Client: The target is an ABM domain-containing protein from Actinoplanes, possibly just one domain of it: MAVFRILEATARPGAVARLSDLVVRQEQDIVARAPGIVFVQSLRSGDRVMAVSSWASVEDMQRYLDRPETGDFYRALPELLMGVPSVRTYEVISP

The starting design is an 82-residue minibinder: DEEDEEELEELFDELIDTIKDIYAKNRDFNDEDSPDQIKARKIAKKIVEIMGEDFEEEFENPLYAKKYPRVLLYFLKKAAKQ

Predicted structure:
């Protein structure tokens, strides 16, 4: 079943460039090359950064999430953020 | 006193590490009963007990805000409600 995963996070004052770089590098080096990836986009509005990814299956998404490199990405977030990030996963319901 | 200050600093360091483990292990942020979440809650509660319920005012101090990640406040507030 195809899914979208949306991570949204708000940077600490002065950290938006670092947060943006971290998110874009994770996208370019890891997510865009992951088996099952369908769509990726990193977005910003002010201090808010959004990472959007679409996966051919939940299983493919979960394999990406279980990678040690993905763990390193998430471990780096607390120092850059105002609060806990928002993560939502959506089932694709349109062709 | 001086021993409380040393204990408090150790508790903050431990809480920060625990939060990093939470982020690294539950990337959906959807399991508030994980061992790391329980550990974080216990540490946060000890910090609130030492600092008192006015702990939020300490995070307005620029030296404190520079030293400690803002996400710590989320966990301290959550522990203070209990």
């Amino acid at each position: 079943m195809a899914v979208f995963r949306i991570l949204e996070a708000t940077a600490r004052p002065g950290a938006v460039a670092r947060l943006s770089d971290l998110v874009v590098r994770q996208e370019q080096d890891i997510v865009a090359r992951a088996p099952g990836i369908v769509f990726v986009q990193s977005l910003r509005s002010g201090d808010r950064v959004m990472a959007v990814s679409s996966w051919a299956s939940v299983e493919d998404m979960q394999r990406y999430l279980d990678r040690p490199e993905t763990g390193d990405f998430y471990r780096a977030l607390p120092e850059l953020l105002m609060g806990v990030p928002s993560v939502r996963t959506y089932e694709v319901i349109s062709p | 006193d001086e021993e409380d200050e040393e204990e408090l600093e150790e508790l903050f360091d431990e809480l920060i590490d625990t939060i990093k483990d939470i982020y690294a292990k539950n990337r959906d942020f959807n399991d508030e009963d994980s061992p790391d979440q329980i550990k974080a809650r216990k540490i946060a509660k000890k910090i609130v007990e030492i600092m008192g319920e006015d702990f939020e005012e300490e995070f307005e101090n620029p030296l404190y805000a520079k030293k400690y990640p803002r996400v710590l406040l989320y966990f301290l507030k959550k522990a203070a409600k209990q």

How does it sit?

Consultant: All the structures and outcomes here are computed, and none is measured. The binder's first helix lies against the target's helical stretch from Tyr74 to Glu79. The following loop reaches target Arg5, Leu65 and Val87, while the binder's fifth helix meets target Pro78 and the loop around Met82 to Val84. Each candidate is compared with the reference, the best design so far.

Client: Would Tyr74Val in the binder change how it binds?

Consultant: Yes, it is predicted to bind more strongly. The binder's tyrosine, in the fifth helix, rests on target Val84, whereas valine only grazes Gly83 and Val84. A large ring seems unnecessary here, though the contacts don't explain the gain. This candidate becomes the reference.

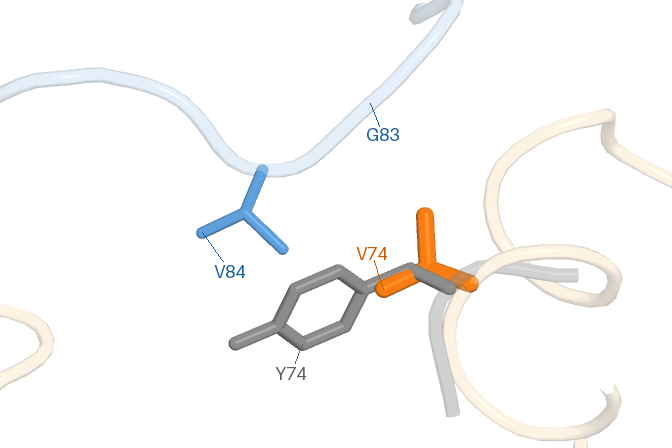
Binder Tyr74Val near target Gly83 and Val84, with the old side chain gray, the new one orange and target residues blue. Each close-up shows one of several predicted models, with close polar atoms joined by dashes; a bond that most other predictions lack is treated as absent in the text.

Client: Are Tyr23Ile and Val74Thr together harmful or helpful?

Consultant: Very harmful, by prediction, with no reliable pose. Binder Tyr23, in the first helix, nestles against target Tyr74, Leu77, Pro78 and Pro85. Isoleucine may cover that hydrophobic patch poorly, but threonine also adds polarity beside target Val84, so the blame can't be assigned.

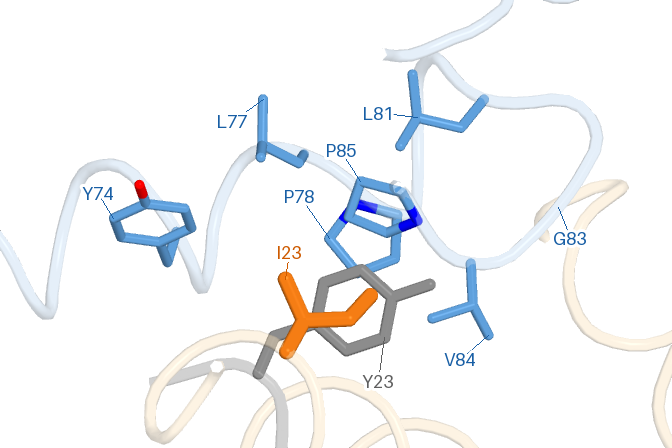
Tyr23Ile with target Tyr74, Leu77, Pro78 and Pro85.

Client: What verdict would you give Arg27Tyr?

Consultant: Unfavourable; predicted binding goes down. The binder's loop arginine lies along target Leu65, Thr70 and Tyr74 and hydrogen-bonds to the backbone of Leu65 and Arg67, while its own backbone bonds to Arg5. Tyrosine keeps no stable contact, and binder Asp28 loses its salt bridge to target Arg5. A stiff ring probably can't replace a flexible, charged chain here.

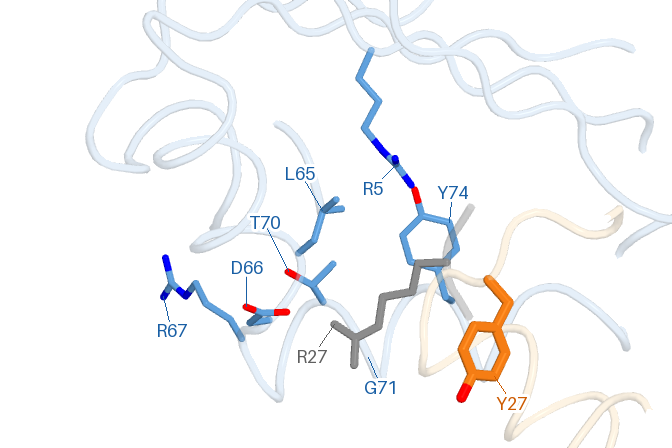
Arg27Tyr with target Arg5, Leu65, Arg67, Thr70 and Tyr74.

Client: Any binding benefit from Lys20Tyr with Asp28Gln?

Consultant: None. The pair is a large predicted liability and leaves the pose uncertain. In the reference, binder Lys20 leans on target Arg75 and forms a salt bridge with Glu79, while binder Asp28 pairs with target Arg5. Both replacements are uncharged, and either could be responsible.

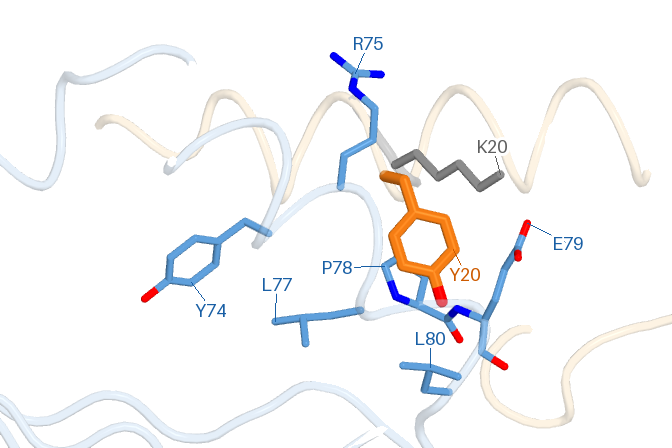
Lys20Tyr, with the variant laid onto the earlier pose, near target Arg75 and Glu79.

Client: Would Val71Leu bind any differently from the reference?

Consultant: Yes, more weakly in the prediction. The binder's valine, in the fifth helix, sits against target Pro78 and Gly83. Leucine keeps those and reaches Val84, but binder Arg27 loses touch with target Thr70 and the Arg67 backbone. The extra bulk may nudge the binder out of position.

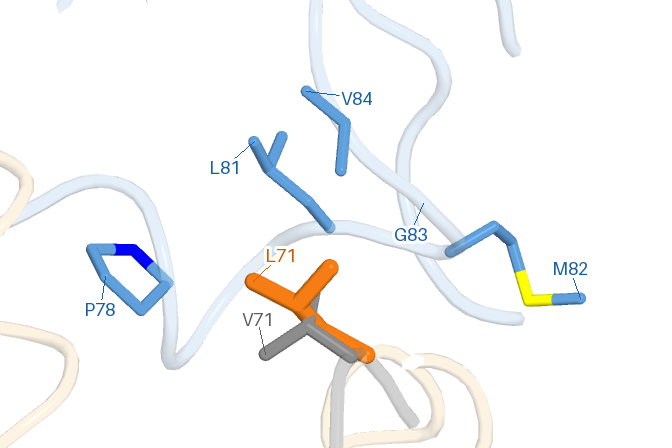
Val71Leu with target Pro78, Gly83 and Val84.

Client: Do Tyr23Arg and Lys66Arg together harm or help the complex?

Consultant: They are predicted to harm it greatly, and no dependable pose emerges. Binder Lys66, in the fourth helix, only brushes target Arg12 and keeps its charge as arginine. Putting a charge on the hydrophobic patch beneath binder Tyr23 is the likelier problem, though this candidate doesn't separate the two.

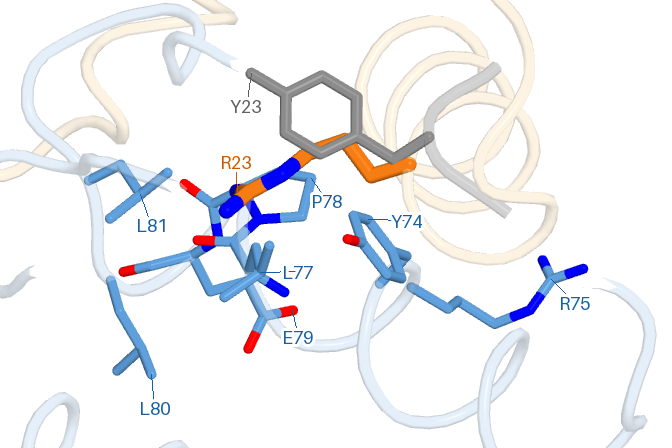
Tyr23Arg, with the variant laid onto the earlier pose, near target Tyr74, Leu77 and Pro78.

Client: What is your verdict on Ala24Leu?

Consultant: Strongly unfavourable; expected binding drops and the pose becomes unreliable. Binder Ala24 tucks against target Gly71 and Arg75, where the two helices meet. There is probably room for a methyl group and little more.

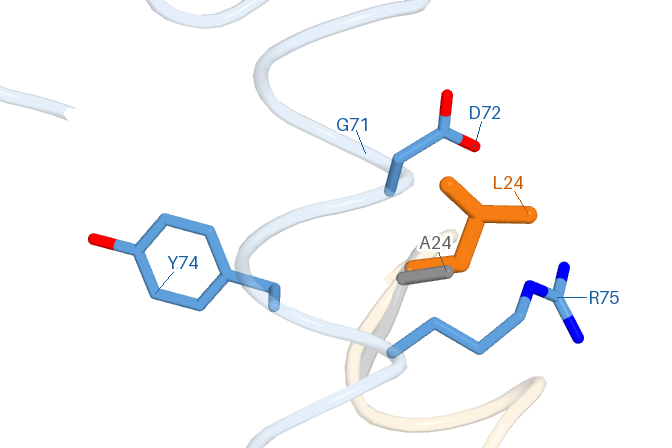
Ala24Leu, with the variant laid onto the earlier pose, near target Gly71 and Arg75.

Client: Is there any benefit from Lys20Ile?

Consultant: None. It is a large predicted liability, again without a trustworthy pose. Isoleucine lacks the charge to pair with target Glu79 and the reach of lysine along Arg75. Losing binder Lys20 is damaging by itself here, which could also account for the result of Lys20Tyr with Asp28Gln.

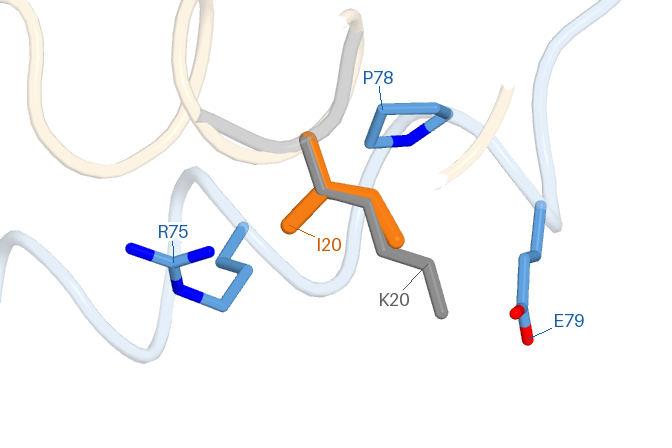
Lys20Ile, with the variant laid onto the earlier pose, near target Arg75, Pro78 and Glu79.

Client: Would Tyr23Phe make a difference to binding?

Consultant: Yes, the modelled binding is stronger. Phenylalanine keeps the tyrosine's contacts with target Tyr74, Leu77, Pro78 and Pro85, and here touches Val84 too. The ring probably suits this nonpolar patch better without a hydroxyl to bury. This becomes the reference.

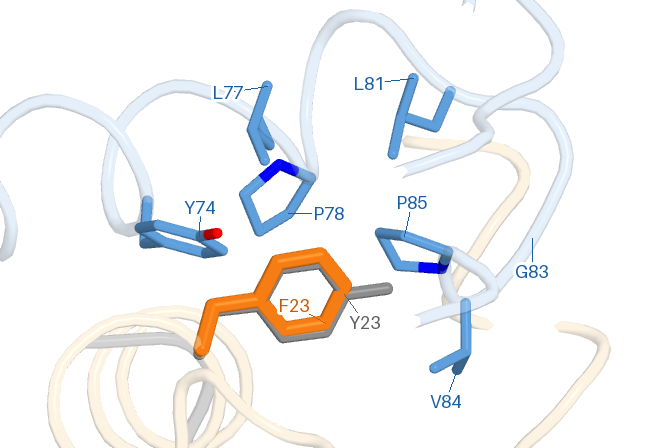
Tyr23Phe with target Tyr74, Leu77, Pro78, Val84 and Pro85.

Client: Is Phe23Met harmful or helpful?

Consultant: Very harmful, as predicted. Methionine still meets target Tyr74, Pro78 and Pro85 but lets go of Leu77 and Val84. Binder Val71 picks up target Val84, while binder Arg27 loses target Thr70 and Arg67. Hydrophobicity alone seems insufficient, and the results at this position point to a flat aromatic ring.

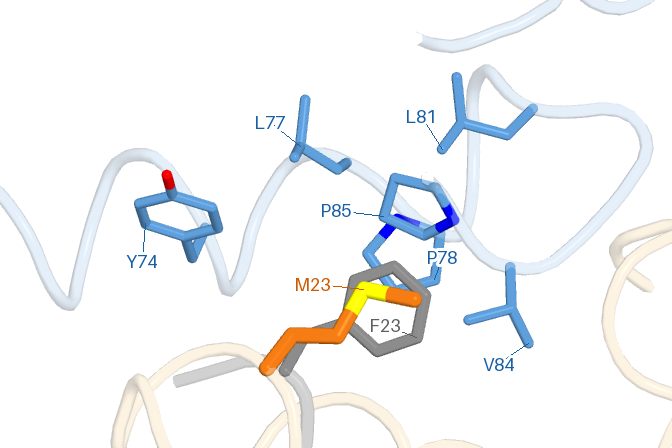
Phe23Met with target Tyr74, Leu77, Pro78, Val84 and Pro85.

Client: How would you judge Arg27Lys with Ser34Thr?

Consultant: Favourable; predicted binding goes up. Lysine keeps the arginine's contacts with target Arg5, Leu65, Thr70 and Tyr74, giving up only the hydrogen bond to Arg67. Binder position 34, in a loop, has no lasting contact as serine or threonine. The contacts don't explain the gain, and neither substitution can take sole credit. Both enter the reference.

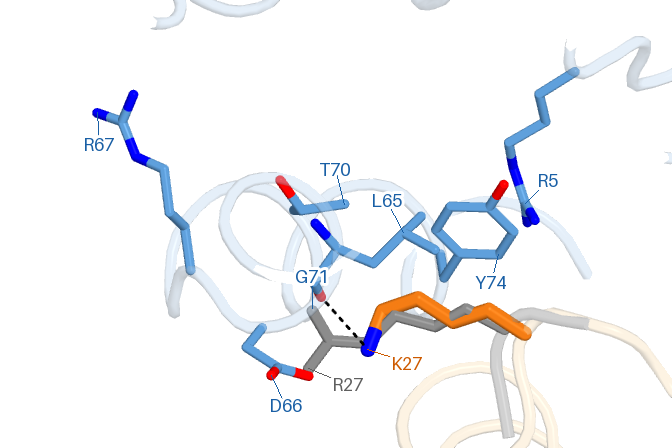
Arg27Lys with target Arg5, Leu65, Arg67, Thr70 and Tyr74.

Client: Any benefit from Lys27Gly with Phe29Trp?

Consultant: None; the predicted loss is large. In the binder's loop, tryptophan covers target Tyr74, Val84, Pro85 and Val87 just as phenylalanine does. Glycine loses the lysine's hold, and binder Asp28's salt bridge to target Arg5 goes too, as it does with Arg27Tyr. Binder Arg70 and Val71 gain contacts with target Arg12 and Val84, respectively, without making up for it. Glycine is the likelier cause, but tryptophan isn't cleared.

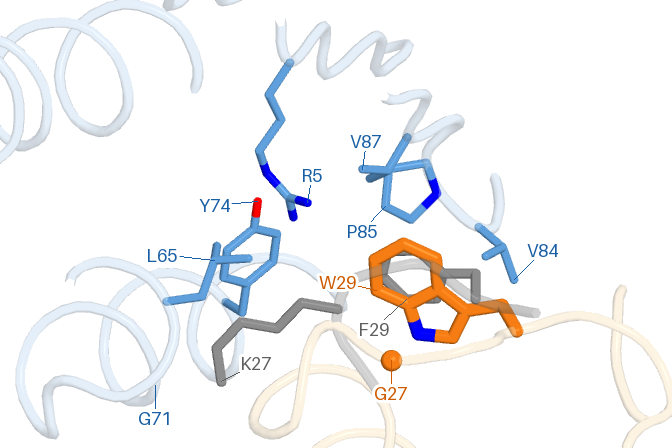
Lys27Gly and Phe29Trp with target Arg5, Leu65, Tyr74, Val84, Pro85 and Val87.

Client: Would Arg70Glu leave the binder binding any differently?

Consultant: No, predicted binding is essentially the same. The binder's arginine, in the fifth helix, rests on target Met82. Glutamate does likewise and also touches target Arg12, though without a salt bridge. Charge seems to matter little here, and the reference stands.

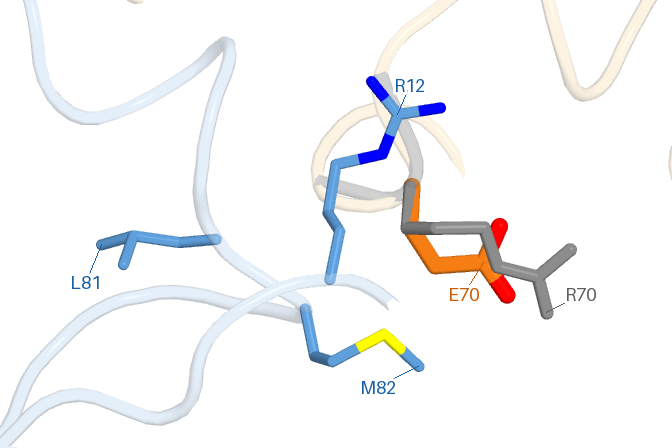
Arg70Glu with target Arg12 and Met82.

Client: Does Val71Pro harm or help?

Consultant: It is predicted to harm. Proline keeps the valine's contacts with target Pro78 and Gly83, and the backbone of binder Lys66 gains a hydrogen bond to target Arg12, so the contacts don't account for the decline. Proline's rigid ring may alter the local shape of the helix.

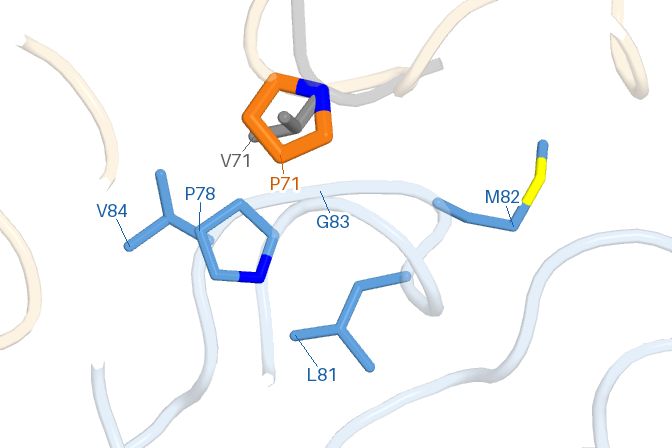
Val71Pro with target Pro78 and Gly83.

Client: What verdict does Ile16Val get?

Consultant: Neutral; expected binding is about flat. Either side chain, in the binder's first helix, only skims target Glu79, so trimming a methyl group probably costs little. Binder Pro69 gains a contact with target Pro78 to no clear effect, and isoleucine stays.

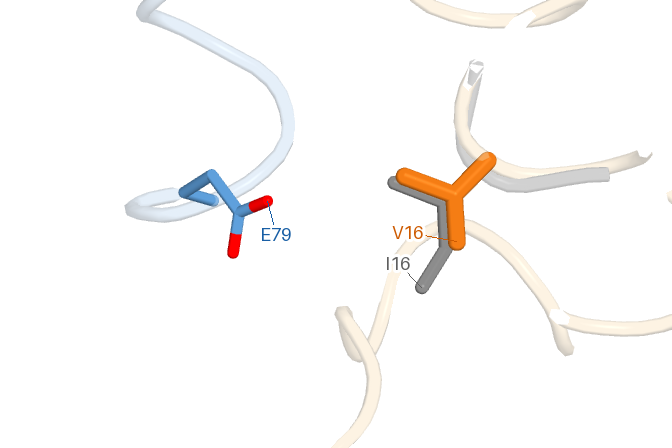
Ile16Val with target Glu79.

Client: Any binding benefit from Asp21Ile?

Consultant: No predicted benefit, and no harm. Binder Asp21, in the first helix, forms a salt bridge with target Arg75, while isoleucine makes no persistent contact. That bridge appears dispensable, perhaps because water competes for it. The reference keeps aspartate.

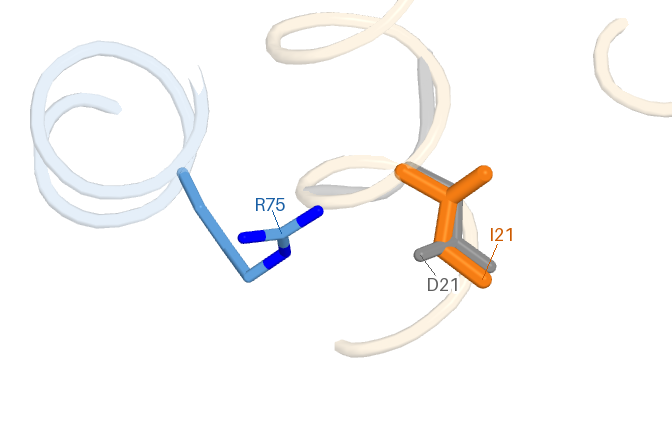
Asp21Ile with target Arg75.

Client: Which design comes out best overall?

Consultant: The one carrying Tyr23Phe, Arg27Lys, Ser34Thr and Tyr74Val. It is predicted to bind far better than the start, and its modelled interface is confident: DEEDEEELEELFDELIDTIKDIFAKNKDFNDEDTPDQIKARKIAKKIVEIMGEDFEEEFENPLYAKKYPRVLLVFLKKAAKQ

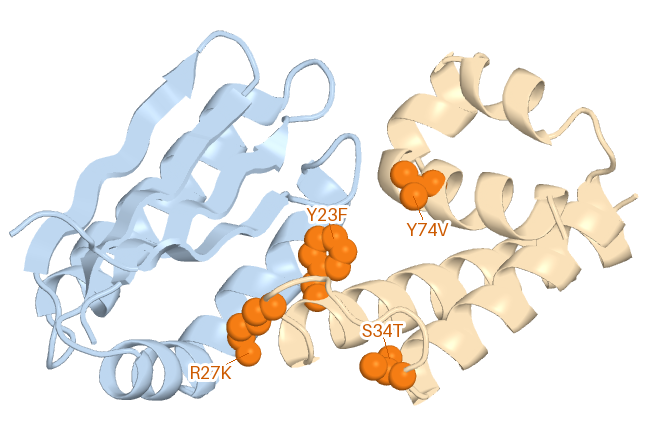
The whole final complex, with the target pale blue, the binder pale orange and side chains that differ from the start as orange spheres.

Client: So what does this target want from a binder?

Consultant: The predictions favour an aromatic ring at binder position 23, preferably phenylalanine, over target Tyr74, Leu77, Pro78 and Pro85. Around it, they favour Lys20 paired with target Glu79, a small alanine at 24, and a long, positively charged side chain at 27 reaching the backbone of target Leu65. Binder Asp28 against target Arg5 and binder Phe29 on the hydrophobic surface complete that loop, though neither is changed alone. In the fifth helix, valine is preferred at both 71 and 74, while binder positions 16, 21 and 70 tolerate the substitutions tried.

The predictions argue against removing the charge at binder position 20 or 27, giving up the ring at 23, adding bulk at 24 or 71, and placing proline at 71.